# Antibody Fv variants against Arabidopsis CPL3

The site on RNA polymerase II C-terminal domain phosphatase-like 3 (CPL3) from Arabidopsis thaliana posed a problem of mixed chemistry. Basic and acidic side chains lay among exposed aromatic and aliphatic ones, so an antibody had to cover nonpolar surface while accommodating charges of both signs. All structures and effects on binding described here were inferred by computation, not observed in experiments.

Target sequence: FASQKLSLVLDIDHTLLNSAKFNEVESRHEEILRKKEEQDREKPYRHLFRFLHMGMWTKLRPGIWNFLEKASKLYELHLYTMGNKLYATEMAKLLDPKGVLFNGRVISKGDDGDPLDGDERVPKSKDLEGVMGMESSVVIIDDSVRVWPQHKMNLIAVERYLYFPCSRRQFGLLGPSLLEL

Starting Fv: VH: EVQLVQSGAEVKKPGESLKISCKGSGYSFTDYWLGWVRQMPGKGLDWIGIIYPGDSDTRYSPSFQGQVTMSVDKSITTAYLQWNSLKASDTAMYYCARDYRWLGSYTFDYWGQGTLVTVSS VL: DIQMTQSPSSLSASVGDRVTITCRASQSIFKYLNWYQQKPEKAPKSLIYAASSLQSGVPSRFSGSGSGTDFTLTISSLQPEDFATYYCQQTESWPLTFGQGTKLEIK

Structure prediction before any mutation:
Amino acid sequence: FASQKLSLVLDIDHTLLNSAKFNEVESRHEEILRKKEEQDREKPYRHLFRFLHMGMWTKLRPGIWNFLEKASKLYELHLYTMGNKLYATEMAKLLDPKGVLFNGRVISKGDDGDPLDGDERVPKSKDLEGVMGMESSVVIIDDSVRVWPQHKMNLIAVERYLYFPCSRRQFGLLGPSLLEL
Amino acid sequence: EVQLVQSGAEVKKPGESLKISCKGSGYSFTDYWLGWVRQMPGKGLDWIGIIYPGDSDTRYSPSFQGQVTMSVDKSITTAYLQWNSLKASDTAMYYCARDYRWLGSYTFDYWGQGTLVTVSS
Amino acid sequence: DIQMTQSPSSLSASVGDRVTITCRASQSIFKYLNWYQQKPEKAPKSLIYAASSLQSGVPSRFSGSGSGTDFTLTISSLQPEDFATYYCQQTESWPLTFGQGTKLEIK
Repeated sequence: FASQKLSLVLDIDHTLLNSAKFNEVESRHEEILRKKEEQDREKPYRHLFRFLHMGMWTKLRPGIWNFLEKASKLYELHLYTMGNKLYATEMAKLLDPKGVLFNGRVISKGDDGDPLDGDERVPKSKDLEGVMGMESSVVIIDDSVRVWPQHKMNLIAVERYLYFPCSRRQFGLLGPSLLEL
Repeated sequence: EVQLVQSGAEVKKPGESLKISCKGSGYSFTDYWLGWVRQMPGKGLDWIGIIYPGDSDTRYSPSFQGQVTMSVDKSITTAYLQWNSLKASDTAMYYCARDYRWLGSYTFDYWGQGTLVTVSS
Repeated sequence: DIQMTQSPSSLSASVGDRVTITCRASQSIFKYLNWYQQKPEKAPKSLIYAASSLQSGVPSRFSGSGSGTDFTLTISSLQPEDFATYYCQQTESWPLTFGQGTKLEIK
């Protein structure tokens, strides 16, 4: 309001992070993940998390912490997900543990009854409903262009972040995932 | 200061209904899972289940599925544990506890003082 | 369900002693194990999470170790306030399960 900052809408999945359900992770990969998560928790900023209540692993994109810090100085940040409210809330806390970046500007479009059913449901178009401010002053960062049919001029597309083997298979990609390297 | 304040002790007869409460304060009630734990007299701890107050998502231990109902009223930051028909074997201390998700899943870092439920004829 | 078995069921010790309590899981839980302390007529208190990480405000004389199926809680120099019952809890899978408890008594 007083600062006249532009709004920055950040897509979560495959843009800032990658999540995989427990049942989509092979046992040999889960052993690797458990060891990496233990080593990761000793670092000042964690990138790998195991969420039993959501039944999933989540890996943050490298450089995310520095990006969010710098972006928050230039933009009013919004998180956007097609996941449900539980997932959105958990990811917001994960990305903003001090609660100073998003200030409740978290948009979730998924069914509130199933936190594990975010991106696997029938795909929906995304729009700026729930984003405060003029649409002409909004910048969107997302890995998928076609899901923003009404806001293509606002969109900065980024390379899809695919850490888990199951996520690569979801997009029909061959070869090892980042976890396997 | 995080606090979980539970309703007072209850003395009931078999077949009666009961609803006990756990009021959370000093934290964002809808942002943390809340667990229920039973302790029978002279015995150890039994996990009953957890509930997410934000959307009322519940996960029950198989031993308690269908035996009790967990619910919340987020407008007054209060969780409930409810029986439709008490049995003598329900006699126990019941704790609510907040799940601390940043340091490890399902670590109960704050506990209520407990509600003693006594069911006898 | 993952069964958690604590050993011993009870023990007696003197102030200043080094005390070791063990917890065994019926299948591997990696390091997804918590320890709690419960004094008579009080709610449990979290001591250790993730097998070895000390909860805030817990004295450094408490330590945890182990991975897989075998875990240990150690009190390096027992204090009068440490006489209590100790429980382990696994967080590998549903349902969450506790050990049966180890009662630590003054000798």

Antibody residues are marked heavy or light, and all others belong to CPL3. Numbering is sequential along each chain. The starting Fv served as the first lead.

## Design 1

Lysine in place of heavy Asp31, aspartate in place of heavy Tyr106 and serine in place of light Glu92 were together predicted to weaken binding. Heavy Asp31 had contacted target Lys93, heavy Tyr106 had rested against Leu52 and hydrogen-bonded to His53, and light Glu92 had formed salt bridges with Arg34 and Arg50.

The variant could not be placed reliably on the target. Losing the ring, losing the salt bridges or bringing a positive charge near Lys93 could each have contributed.

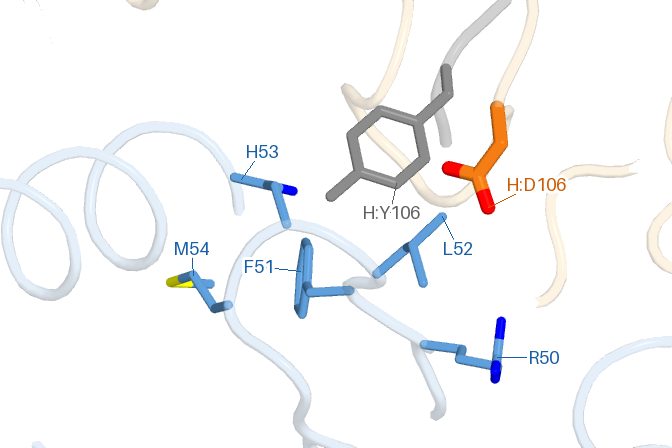
Aspartate in place of heavy Tyr106 near target Leu52 and His53, with the old side chain gray, the new one orange and target residues blue. These views use one predicted model apiece and draw its polar contacts as dashes; the text counts only contacts that most of the models share.

## Design 2

The next design had threonine in place of heavy Trp33 and valine in place of heavy Tyr106, and the calculation disfavored it. Both original rings had lain against target His53. Short, branched side chains probably could not cover that residue as well, although the modelled complex was too uncertain to show this.

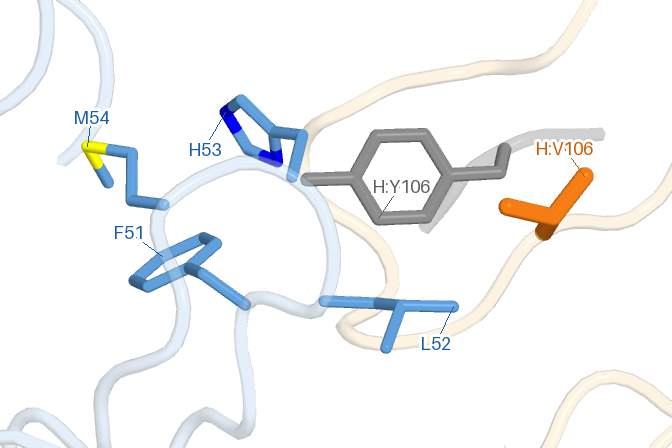
Valine in place of heavy Tyr106, beside target Phe51, Leu52, His53 and Met54.

## Design 3

With glutamine in place of heavy Leu103, tyrosine in place of light Thr91 and aspartate in place of light Glu92, the Fv was predicted to bind better. Heavy Leu103 had made no consistent contact, whereas the glutamine lay against target Phe49 and made a backbone hydrogen bond to Arg46. Light Asp92 preserved the salt bridges to Arg34 and Arg50, and light Tyr91, like the threonine, only grazed the target. Heavy Arg101 lost its packing against Glu90.

The new contacts at heavy position 103 offered a plausible explanation, but no substitution was tested alone. All three were carried forward in the new lead.

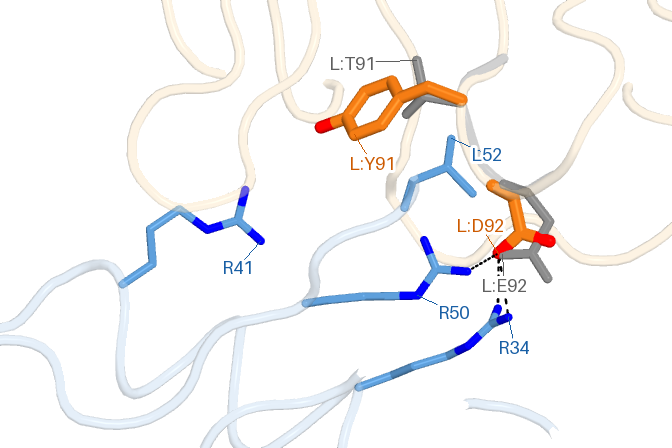
Aspartate in place of light Glu92 and tyrosine in place of light Thr91, with target Arg34, Arg41, Arg50 and Leu52.

## Design 4

Asparagine in place of heavy Ser105 was probably disfavored by the calculation. The serine had lacked a stable partner, while the amide hydrogen-bonded to target Arg41. Heavy Arg101 also gained a hydrogen bond to His53, and heavy Trp102 met Leu94. These added contacts did not explain the result, and the current lead stood.

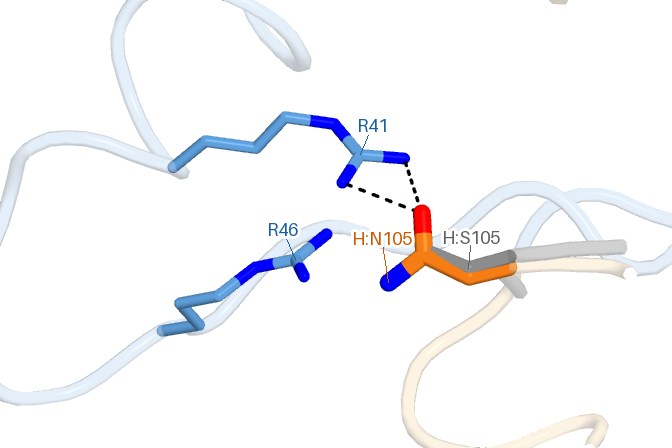
Asparagine in place of heavy Ser105, near target Arg41 and Arg46.

## Design 5

Leucine in place of heavy Gln103, tryptophan in place of light Tyr91 and glutamate in place of light Asp92 were predicted to weaken binding greatly. No dependable structure emerged. The glutamine that had met target Phe49 was gone, and the acid facing Arg34 and Arg50 was longer. Since the leucine and glutamate had both been accommodated in the starting Fv, crowding by the large indole was one possibility, but its effect could not be separated.

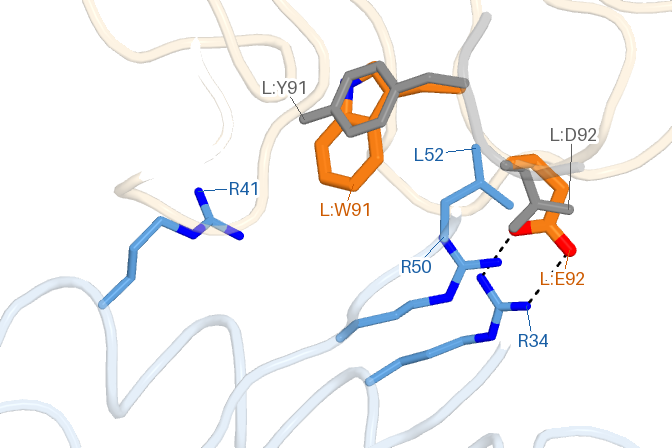
Glutamate in place of light Asp92 and tryptophan in place of light Tyr91, with target Arg34, Arg41, Arg50 and Leu52.

## Design 6

A design with tyrosine in place of heavy Trp102, leucine in place of heavy Gln103 and glutamate in place of light Asp92 was predicted to bind far worse. In the current lead, heavy Trp102 had covered target Lys93 and Pro97, and a smaller, more polar ring may have suited that surface less. The variant's position was uncertain, however, and the substitutions shared with design 5 could also have mattered.

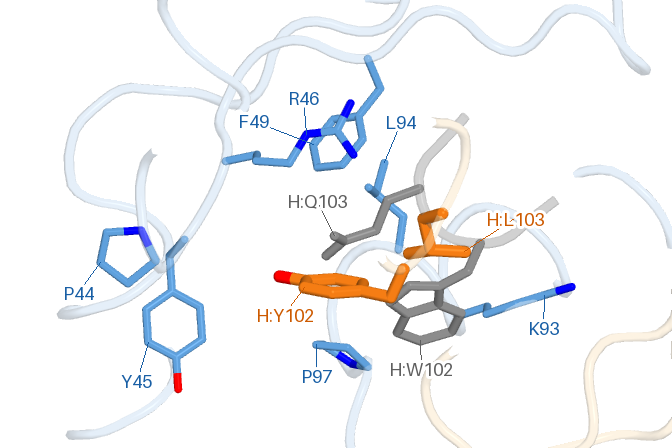
Leucine in place of heavy Gln103 and tyrosine in place of heavy Trp102, near target Arg46, Phe49, Lys93 and Pro97.

## Design 7

Valine in place of heavy Ser105 left predicted binding about the same. It only brushed target Arg41 and Arg46, and its nonpolar side chain offered nothing to their charges. Elsewhere, hydrogen bonds gained at Leu52 and His53 may have offset packing lost at His53 and Lys35. The valine was not kept.

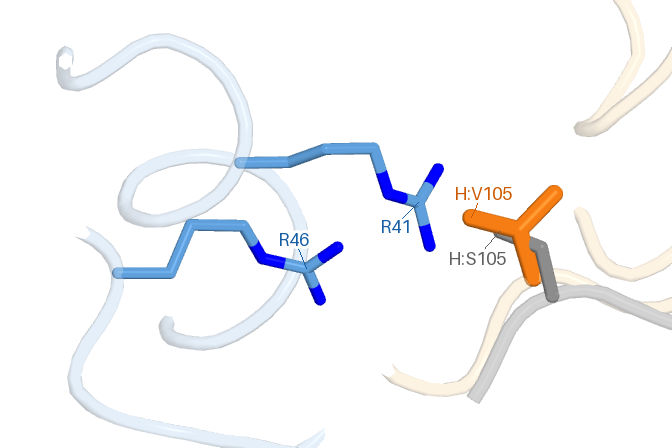
Valine in place of heavy Ser105, near target Arg41 and Arg46.

## Design 8

Aspartate in place of heavy Ser105 was predicted to strengthen binding greatly. Where serine had found no lasting contact, the carboxylate formed a salt bridge with target Arg41. Valine had made little difference, and asparagine, similar in shape to aspartate but neutral, had reached Arg41 without benefit. Negative charge therefore appeared to be the deciding property. This design became the current lead.

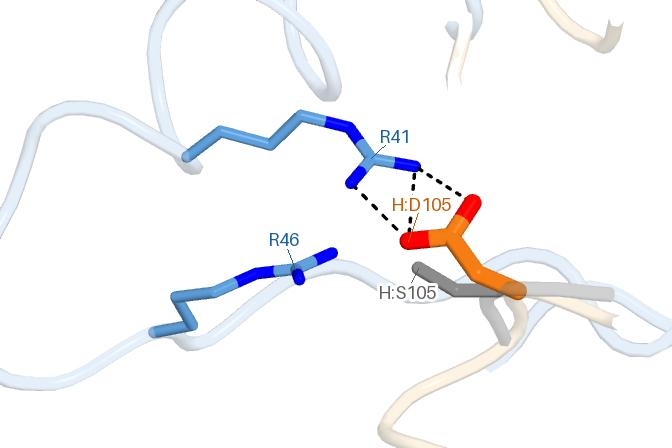
Aspartate in place of heavy Ser105, near target Arg41 and Arg46.

## Design 9

Tryptophan in place of heavy Gln103, paired with arginine in place of light Ser93, was strongly disfavored by the calculation. The indole lay against target Phe49 and Phe51 but gave up the glutamine's hydrogen bond to Arg46. Light Ser93 had merely skimmed Leu52, whereas the arginine put a positive charge beside Arg34. Heavy Arg101 also came close to Arg41 and Arg46. Repulsion and the lost hydrogen bond plausibly outweighed the aromatic packing, though each substitution's share was unknown.

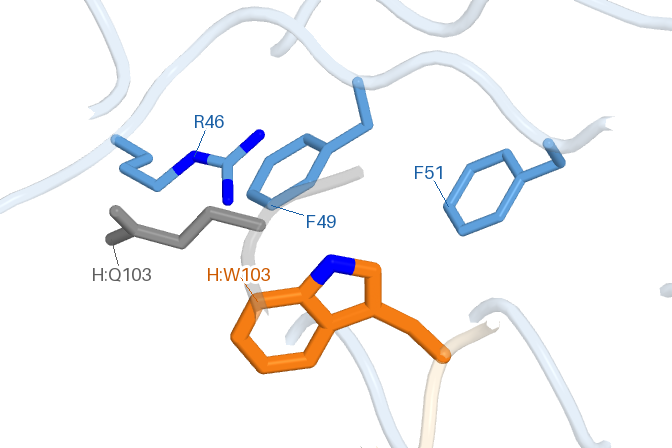
Tryptophan in place of heavy Gln103 near target Arg46, Phe49 and Phe51, with the previous binder superimposed on the new pose.

## Design 10

With tryptophan in place of light Tyr32, the Fv was predicted to bind worse. The tyrosine had rested on target Arg50, and the indole extended that contact to Arg34 and Trp57. Heavy Trp33 and light Trp94 gained contacts too. The broader interface did not account for the decline, and the tyrosine stayed.

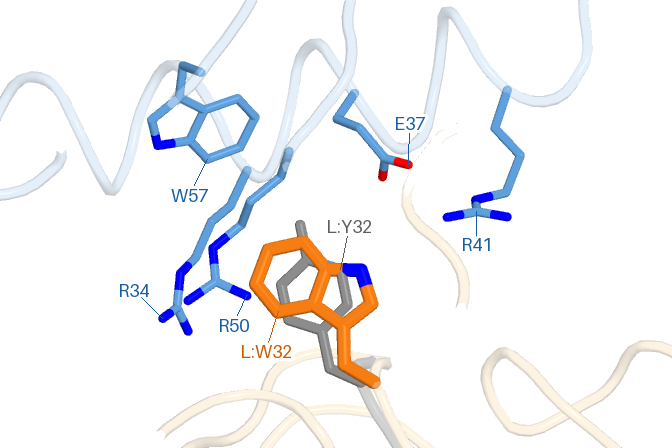
Tryptophan in place of light Tyr32, among target Arg34, Glu37, Arg41, Arg50 and Trp57.

## Design 11

Serine in place of light Phe30 and tyrosine in place of light Trp94 were strongly favored by the calculation. The phenylalanine had pressed against the charged target residues Arg34 and Glu38, whereas serine hydrogen-bonded to Arg34. Light Tyr94 covered Leu52 and His53 as the tryptophan had.

Nearby, light Tyr32 gained packing and a hydrogen bond with Glu37, and heavy Arg101 settled against Glu90 again. Light Lys31 lost its salt bridge to Glu38, and heavy Gln103 its packing against Arg46. The smaller side chains may have allowed a better polar fit along the target helix, but neither could be credited alone. Both entered the current lead.

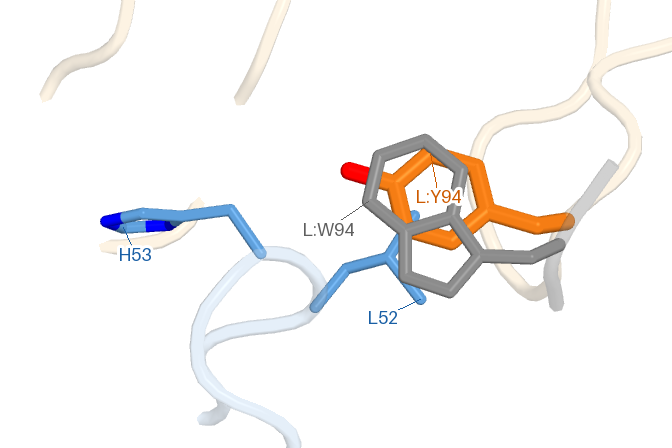
Tyrosine in place of light Trp94, beside target Leu52 and His53.

## Design 12

Putting phenylalanine in place of heavy Gln103 was predicted to weaken binding. The new residue kept contact with target Phe49, reached Leu94 and Pro97, and made a backbone hydrogen bond to Arg46. Meanwhile, heavy Trp102 lost its packing against Pro97, as did heavy Arg101 against Glu90. The ring seemed to gain its contacts at its neighbors' expense.

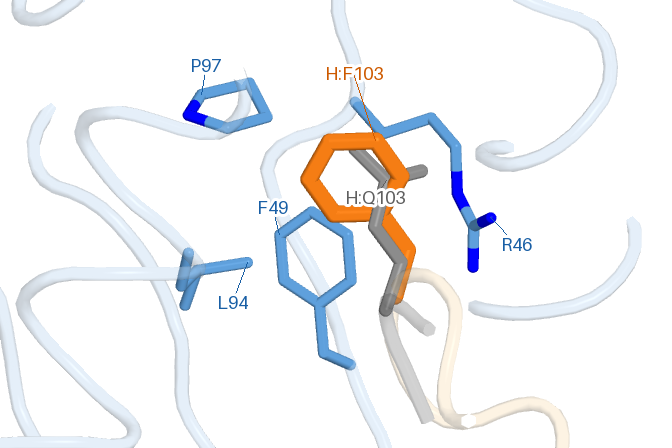
Phenylalanine in place of heavy Gln103, with target Arg46, Phe49, Leu94 and Pro97.

## Design 13

Leucine in place of light Ser93 and isoleucine in place of light Leu96 made no appreciable difference to predicted binding. Both positions stayed at the fringe of target Leu52, which may explain their tolerance. Heavy Arg101 and heavy Trp102 gained contacts with Lys93, while the former lost packing against Glu90. Neither substitution was retained.

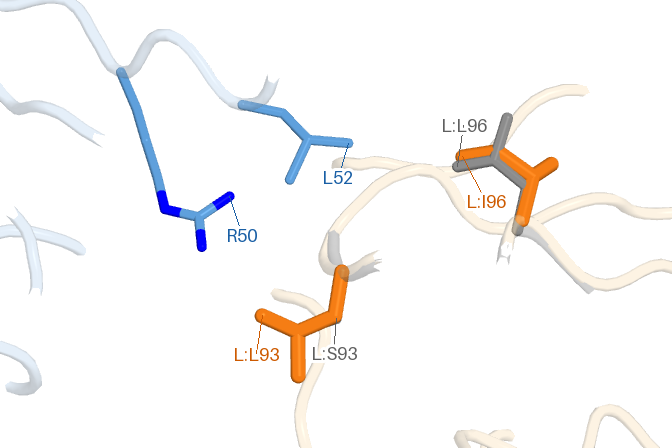
Leucine in place of light Ser93 and isoleucine in place of light Leu96, near target Arg50 and Leu52.

## Design 14

Combining tyrosine in place of light Ile29, aspartate in place of light Tyr32 and methionine in place of light Tyr91 gave an Fv predicted to bind much worse. Light Ile29 and light Tyr91 had made only glancing contacts, but light Tyr32 had lain against target Glu37 and Arg50 and hydrogen-bonded to Glu37. Aspartate removed that ring and may have repelled the glutamate. Without a trustworthy model or separate tests, this remained an inference.

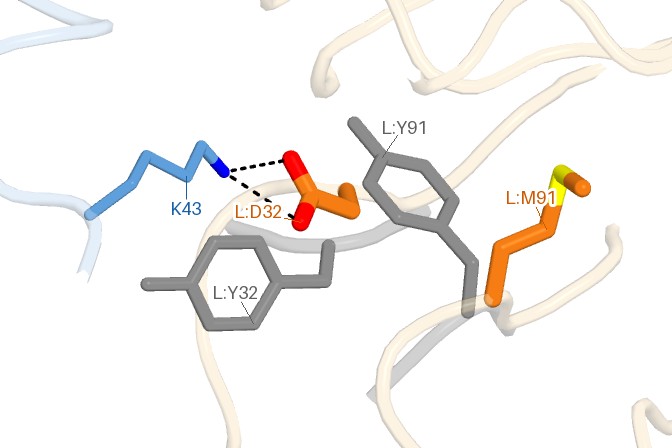
Aspartate in place of light Tyr32 and methionine in place of light Tyr91, with target Lys43 and the previous binder superimposed on the new pose.

## The best design

Design 11 was the best overall and was predicted to bind far better than the starting Fv. It differed by heavy Gln103 and Asp105 and by light Ser30, Tyr91, Asp92 and Tyr94, and its interface was modelled with confidence.

Final Fv: VH: EVQLVQSGAEVKKPGESLKISCKGSGYSFTDYWLGWVRQMPGKGLDWIGIIYPGDSDTRYSPSFQGQVTMSVDKSITTAYLQWNSLKASDTAMYYCARDYRWQGDYTFDYWGQGTLVTVSS VL: DIQMTQSPSSLSASVGDRVTITCRASQSISKYLNWYQQKPEKAPKSLIYAASSLQSGVPSRFSGSGSGTDFTLTISSLQPEDFATYYCQQYDSYPLTFGQGTKLEIK

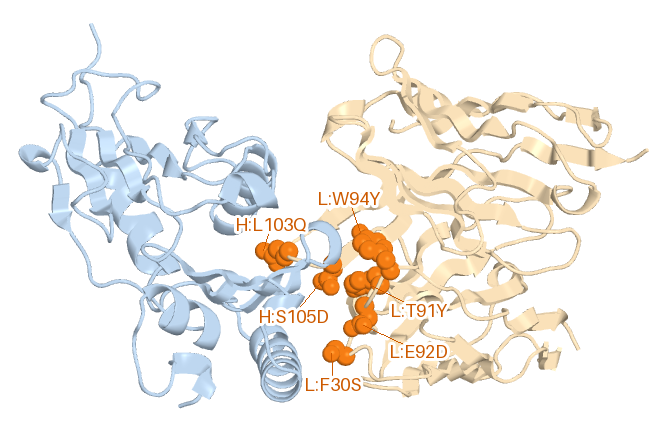
The whole final complex, with CPL3 pale blue, the Fv pale orange and side chains that differ from the start as orange spheres.

## What CPL3 wanted from a binder

The predictions favored acids facing the target's arginines, most clearly heavy Asp105 at Arg41, along with light Asp92 at Arg34 and Arg50. Heavy Arg101 supplied the opposite pairing at Glu90. Aromatic rings carried much of the packing, with heavy Tyr106 and light Tyr94 over Leu52 and His53, heavy Trp102 on Pro97, and light Tyr32 against Glu37 and Arg50. The favored combinations also included neutral polar residues, namely glutamine at heavy position 103 and serine at light position 30.

The calculations disfavored designs that replaced the contacting tyrosines with small side chains or added positive charge near the target's basic residues. They also argued against extra bulk at heavy position 103 and light position 32, where larger side chains touched more of CPL3 yet were predicted to weaken binding.